Engineer: How does a small helical protein hold on to a surface that mixes oily side chains with acidic ones and exposed strand backbone? That is the problem posed by our target, an SsgA family sporulation and cell division regulator from Streptomyces.

The target sequence is MHVTLELATGAVLLTPDGDIPVPVTLRYCSSDPLAVRLVFPPSLTAEGREAAWAFARSLLAEGLATGSGLGSVRIRPAGPSHTLVRLCCAQASATLRFDTRTLRRFLARTHVVVAPADETAALCVEDDLAALFGGRF

The starting binder, of 67 residues, is DKEETVQRYARAIIALHRSGDYERMDAVFRRFREFLRNQSDEDVERLRRNTGYLDDEFGDEYEALFQ

Analyst: All structures and binding outcomes here are computed, and none has been measured. The binder's first two helices meet the target's C-terminal region, including hydrophobic V125, L132, F133 and F137 and acidic E126 and D128. Its third helix lies along the target strand carrying W53, A54 and F55. Substitutions always refer to the binder, and each variant is compared with its parent, the best design so far.

Engineer: Does S19A leave predicted binding unchanged?

Analyst: Yes, essentially unchanged. Neither serine nor alanine at this helix 1 position keeps a contact with the target, so the hydroxyl seems dispensable. The starting design remains the parent.

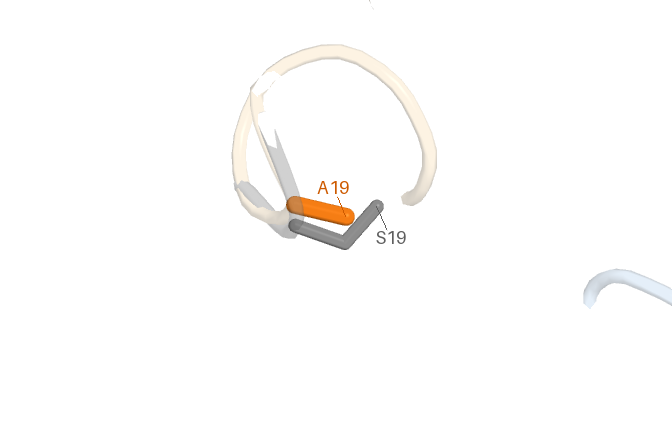
S19A, with no target residue near enough to draw; close-ups show old side chains in gray, new ones in orange and target residues in blue. In every panel, a dashed line is a polar contact in that particular model; the text counts only contacts that most of the models share.

Engineer: What is the expected effect of Q7E/R24K/R49Y?

Analyst: It is expected to diminish binding. E7 in helix 1 gains a salt bridge to target R37, but K24 in helix 2 loses arginine's bridge to target E126. In helix 3, Y49 touches target W53 and C89 while giving up the bridge to E47 and a backbone hydrogen bond to A54. The polar losses may outweigh the gain, and the variant is dropped.

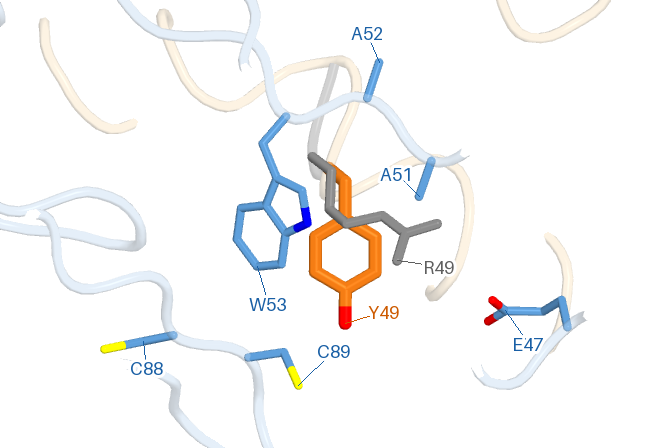
R49Y beside target E47, W53 and C89.

Engineer: Is I14T/R18E/R31W predicted to bind less well than the parent?

Analyst: Yes, weaker binding is predicted. T14 still touches target L34, and W31 in helix 2 still meets target F133, but E18 in helix 1 loses its contact with L34. Placing a carboxylate near target E119 could also be unfavorable, although no substitution is isolated.

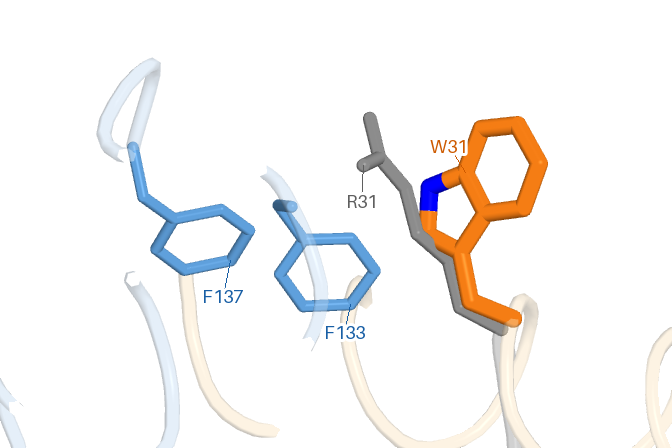
R31W with target F133 and F137.

Engineer: Does L16W strengthen predicted binding?

Analyst: No, predicted binding gets much weaker. L16 in helix 1 rests against target V125, and tryptophan additionally reaches L129 and F137. However, binder A15 loses contact with target L123 and V125, and binder R11 no longer lies snugly against D128. The large ring probably props the helix away from the surface, so its extra contacts come at its neighbors' expense.

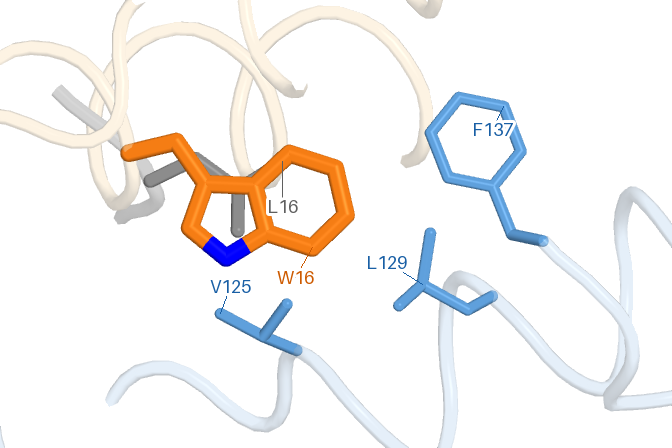
L16W among target V125, L129 and F137.

Engineer: Following R8F/R46K/Y53V, how does the binder compare with the parent?

Analyst: It is predicted to bind far worse, and no reliable complex emerges. In the parent, R8 in helix 1 pairs with target D128, while Y53 in helix 3 covers target A35, F55 and A56 and hydrogen bonds to D32. Their replacements lack those polar groups. K46 keeps a positive charge where arginine sat near the target's own R49. This variant alone cannot apportion the damage.

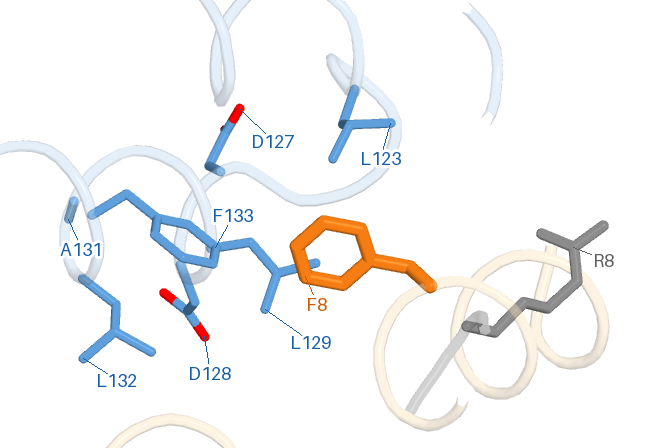
R8F, from the triple variant, near target D128, A131 and L132.

Engineer: Does R8F by itself leave predicted binding unchanged?

Analyst: No, it is predicted to fall sharply, again without a dependable binding mode. Arginine lays its carbon chain against target A131 and L132 while its charged tip meets D128. Phenylalanine offers the carboxylate no partner, a likely cause. This substitution could suffice to explain the previous result, leaving R46K and Y53V unjudged.

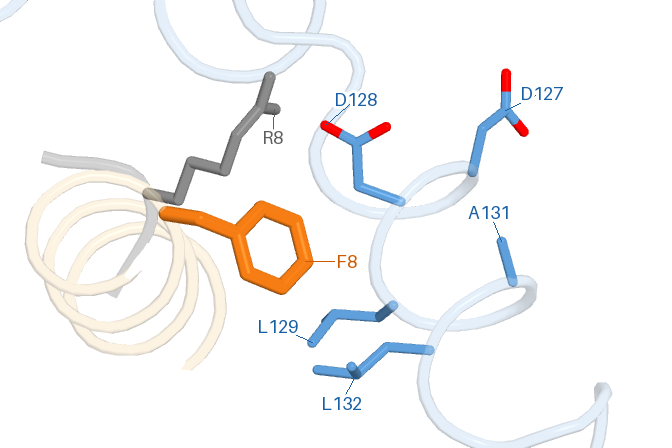
R8F alone, with target D128, A131 and L132.

Engineer: What effect should we expect from Q7F/R18V/A27S?

Analyst: Binding is expected to weaken. F7 leans on target R37, and S27 in helix 2 keeps the contact with target F137. The shorter V18 leaves target L34 and only grazes T120, while binder R11 loses target L123. Reduced packing along helix 1 may be responsible, and the parent stays.

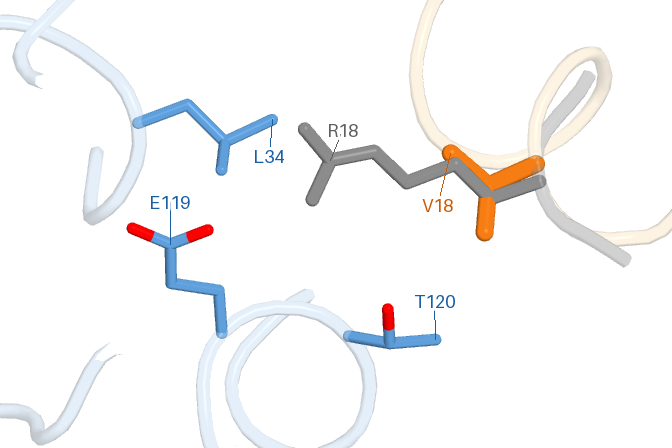
R18V near target L34, E119 and T120.

Engineer: Is weaker binding expected from Y9I/A15I/R49Y?

Analyst: Yes, much weaker binding is expected. In helix 1, Y9 spans target L132 and F133, whereas isoleucine reaches only L132. I15 keeps alanine's partners, target L123 and V125, with more bulk to accommodate. Y49 again lacks the bridge to target E47. Helix 2 contacts also rearrange, with binder V28 trading target F137 for F133, so the cause may be shared.

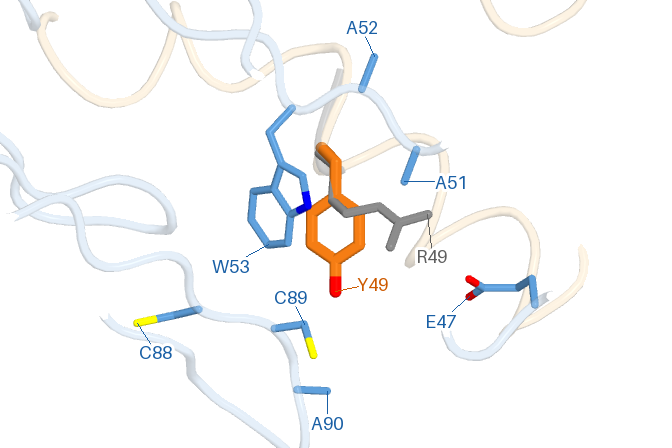
R49Y in this combination, beside target E47, W53 and C89.

Engineer: Does R8H/G52L/D56T strengthen predicted binding?

Analyst: Yes, predicted binding strengthens, and this variant becomes the parent. H8 replaces the salt bridge to target D128 with a hydrogen bond and still touches A131 and L132, suggesting that a polar partner can serve there without a full charge. In helix 3, G52 hardly met the target, but leucine nestles against target W53, F55 and S72, with a backbone hydrogen bond to A54. T56 contacts target A56, where aspartate touched L59. Filling the space beside the strand is a plausible source of the gain, but it is not isolated.

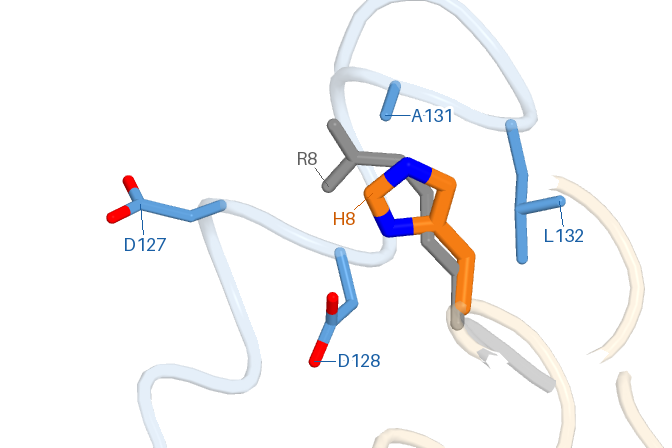
R8H with target D128, A131 and L132.

Engineer: After D55E, how does the binder compare with that new parent?

Analyst: It is predicted to bind better. Aspartate in helix 3 only brushes target G71, whereas glutamate hydrogen bonds to both the backbone and the side chain of target S72. The extra methylene apparently brings the carboxylate within reach of this loop. Binder Y53 loses its hydrogen bond to target D32, yet the balance is favorable, and E55 is carried forward.

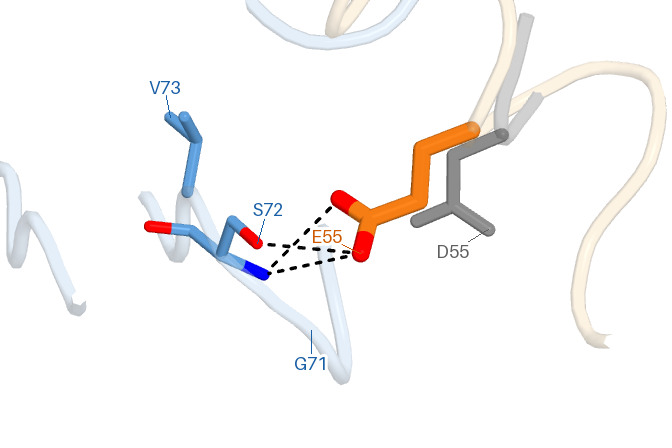
D55E beside target G71, S72 and V73.

Engineer: Does A10G/I14V/Y62S leave predicted binding unchanged?

Analyst: No, it is predicted to go up. Binder position 10 in helix 1 and position 62 in helix 4 have no lasting target contact before or after, and V14 touches target L34 as isoleucine did. Binder Y53 now reaches L34 as well, while binder R18 leaves it. The contacts do not clearly explain the gain. All three substitutions pass into the parent.

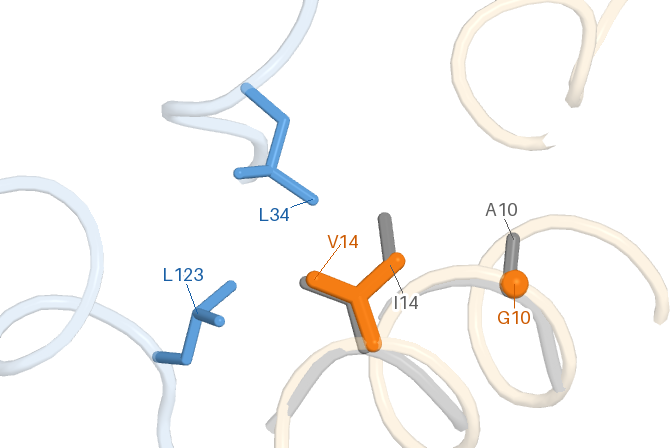
I14V and A10G near target L34 and L123.

Engineer: What is the expected effect of E3Y/Y9W/L52K?

Analyst: Binding is expected to diminish greatly, with no trustworthy placement of the binder. E3 had no regular contact to lose. W9 enlarges the ring that sat against target L132 and F133, and K52 brings a charge to the position beside target W53 and F55. Either could disrupt the interface, and the variant is set aside.

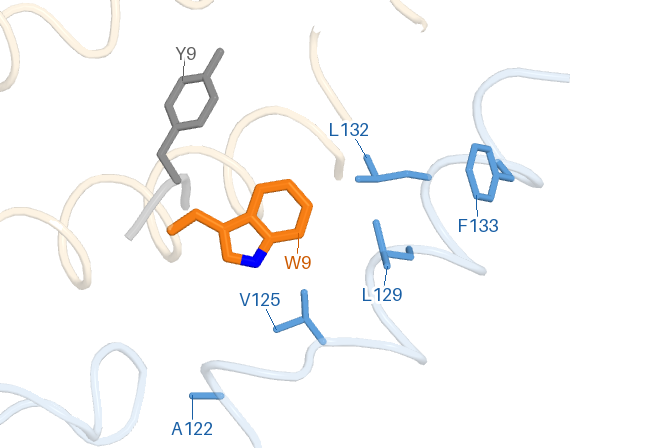
Y9W near target L129, L132 and F133.

Engineer: Is Y9H/R11E/E45D expected to bind less well than the parent?

Analyst: Yes, far weaker binding is predicted, and the complex is too uncertain for new contacts to be read. The parent's R11 in helix 1 bridges target D32 and D128, so glutamate there would probably turn attraction into repulsion. H9 also offers less hydrophobic surface than tyrosine, while E45 in helix 3 only skimmed target C89 and A90. The charge reversal is a strong suspect, though unproven.

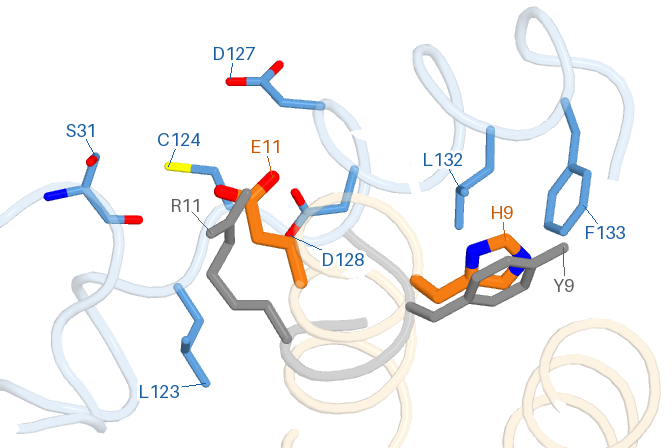
R11E and Y9H laid onto the parent's pose, near target D128, L132 and F133.

Engineer: Does L52I strengthen predicted binding?

Analyst: No, it is predicted to stay about the same. Isoleucine preserves the contacts with target W53, F55 and S72 and the backbone bond to A54, and adds V73. The site seems to accept either aliphatic shape. The parent keeps leucine.

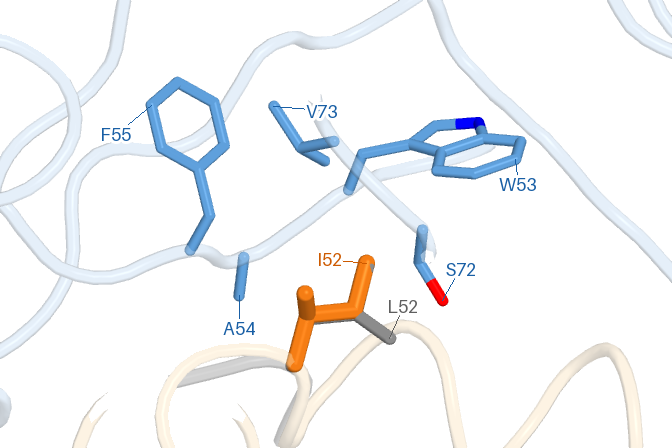
L52I among target W53, F55, S72 and V73.

Engineer: With R18K/R31V/E61M, how does the binder compare?

Analyst: It is predicted to bind much worse. In this parent, R18 forms a salt bridge with target E119 and a hydrogen bond with T120, whereas lysine just grazes T120. V31 still touches target F133, and loop position 61 stays clear of the target. The binder shifts, and its R11 loses the bridge to target D32. Arginine's longer, forked tip may matter beyond its charge, but V31 or M61 could contribute.

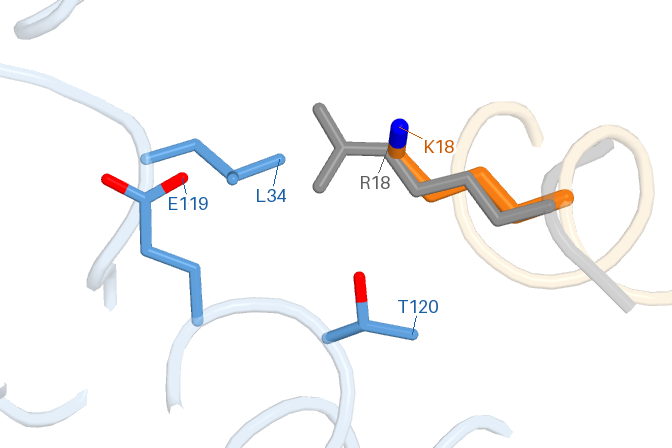
R18K near target L34, E119 and T120.

Engineer: Does Y9L/R31A/E55P leave predicted binding unchanged?

Analyst: No, predicted binding drops steeply, and no credible bound arrangement is found. L9 and A31 both shrink side chains that covered target F133. P55 removes the carboxylate that held target S72, and proline may also distort helix 3. Both ends of the interface are altered, so no single cause stands out.

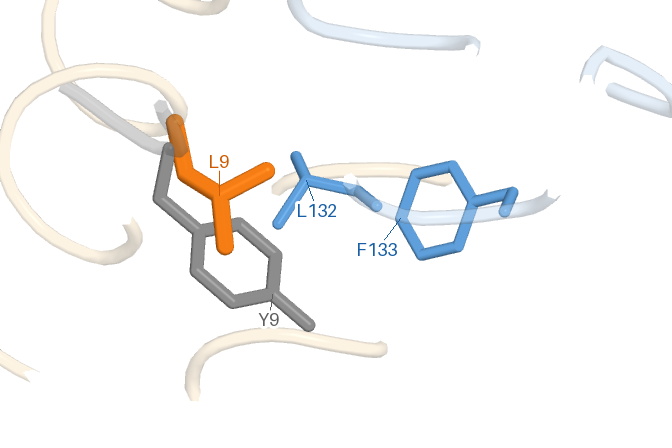
Y9L laid onto the parent's pose, with target L132 and F133.

Engineer: What effect is expected from R49K?

Analyst: Essentially none is expected. The parent's R49 no longer bridges to target E47, and lysine reproduces its contact with target W53 and its backbone bond to A54. Neither presumably needs the guanidinium group. The parent is retained.

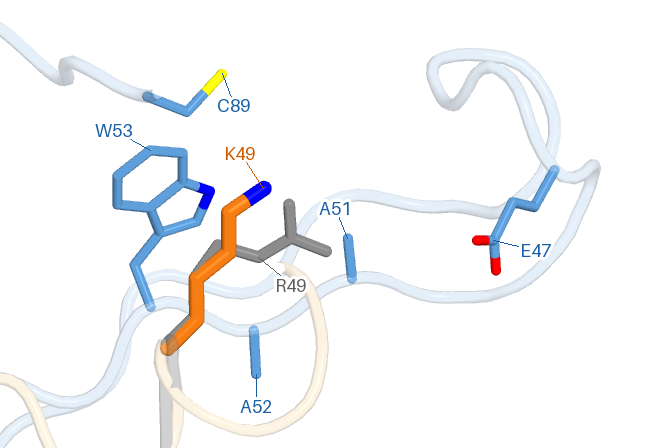
R49K beside target E47, W53 and C89.

Engineer: Which design is best overall?

Analyst: The one carrying R8H/A10G/I14V/G52L/D55E/D56T/Y62S. Its interface is modelled with confidence, and it is predicted to bind far better than the start.

Its sequence is DKEETVQHYGRAIVALHRSGDYERMDAVFRRFREFLRNQSDEDVERLRRNTLYLETEFGDESEALFQ

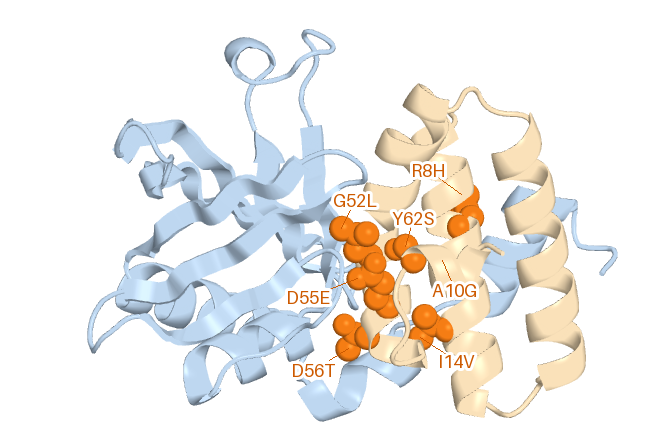
The final complex, with the target pale blue, the binder pale orange and side chains that differ from the start as orange spheres.

Engineer: What does this target want from a binder?

Analyst: Along helix 1, the predictions favor a hydrogen bond donor at position 8 for target D128, arginine at 11 between target D32 and D128, and arginine at 18 for target E119 and T120. Binder Y9, V14, A15 and L16 supply hydrophobic contact, while helix 2 covers target F133 and F137 and pairs its R24 with target E126.

Along helix 3, they favor arginine or lysine at 49, leucine or isoleucine at 52 and Y53 against the target strand, with glutamate at 55 reaching target S72.

The clearest things to avoid are phenylalanine at 8 and tryptophan at 16. Replacing Y9, R11 or R18, or putting lysine at 52 or proline at 55, also looks unfavorable, although that evidence comes only from combined substitutions. Overall, the predictions favor polar partners for the target's acids and hydrophobic side chains sized to the space available.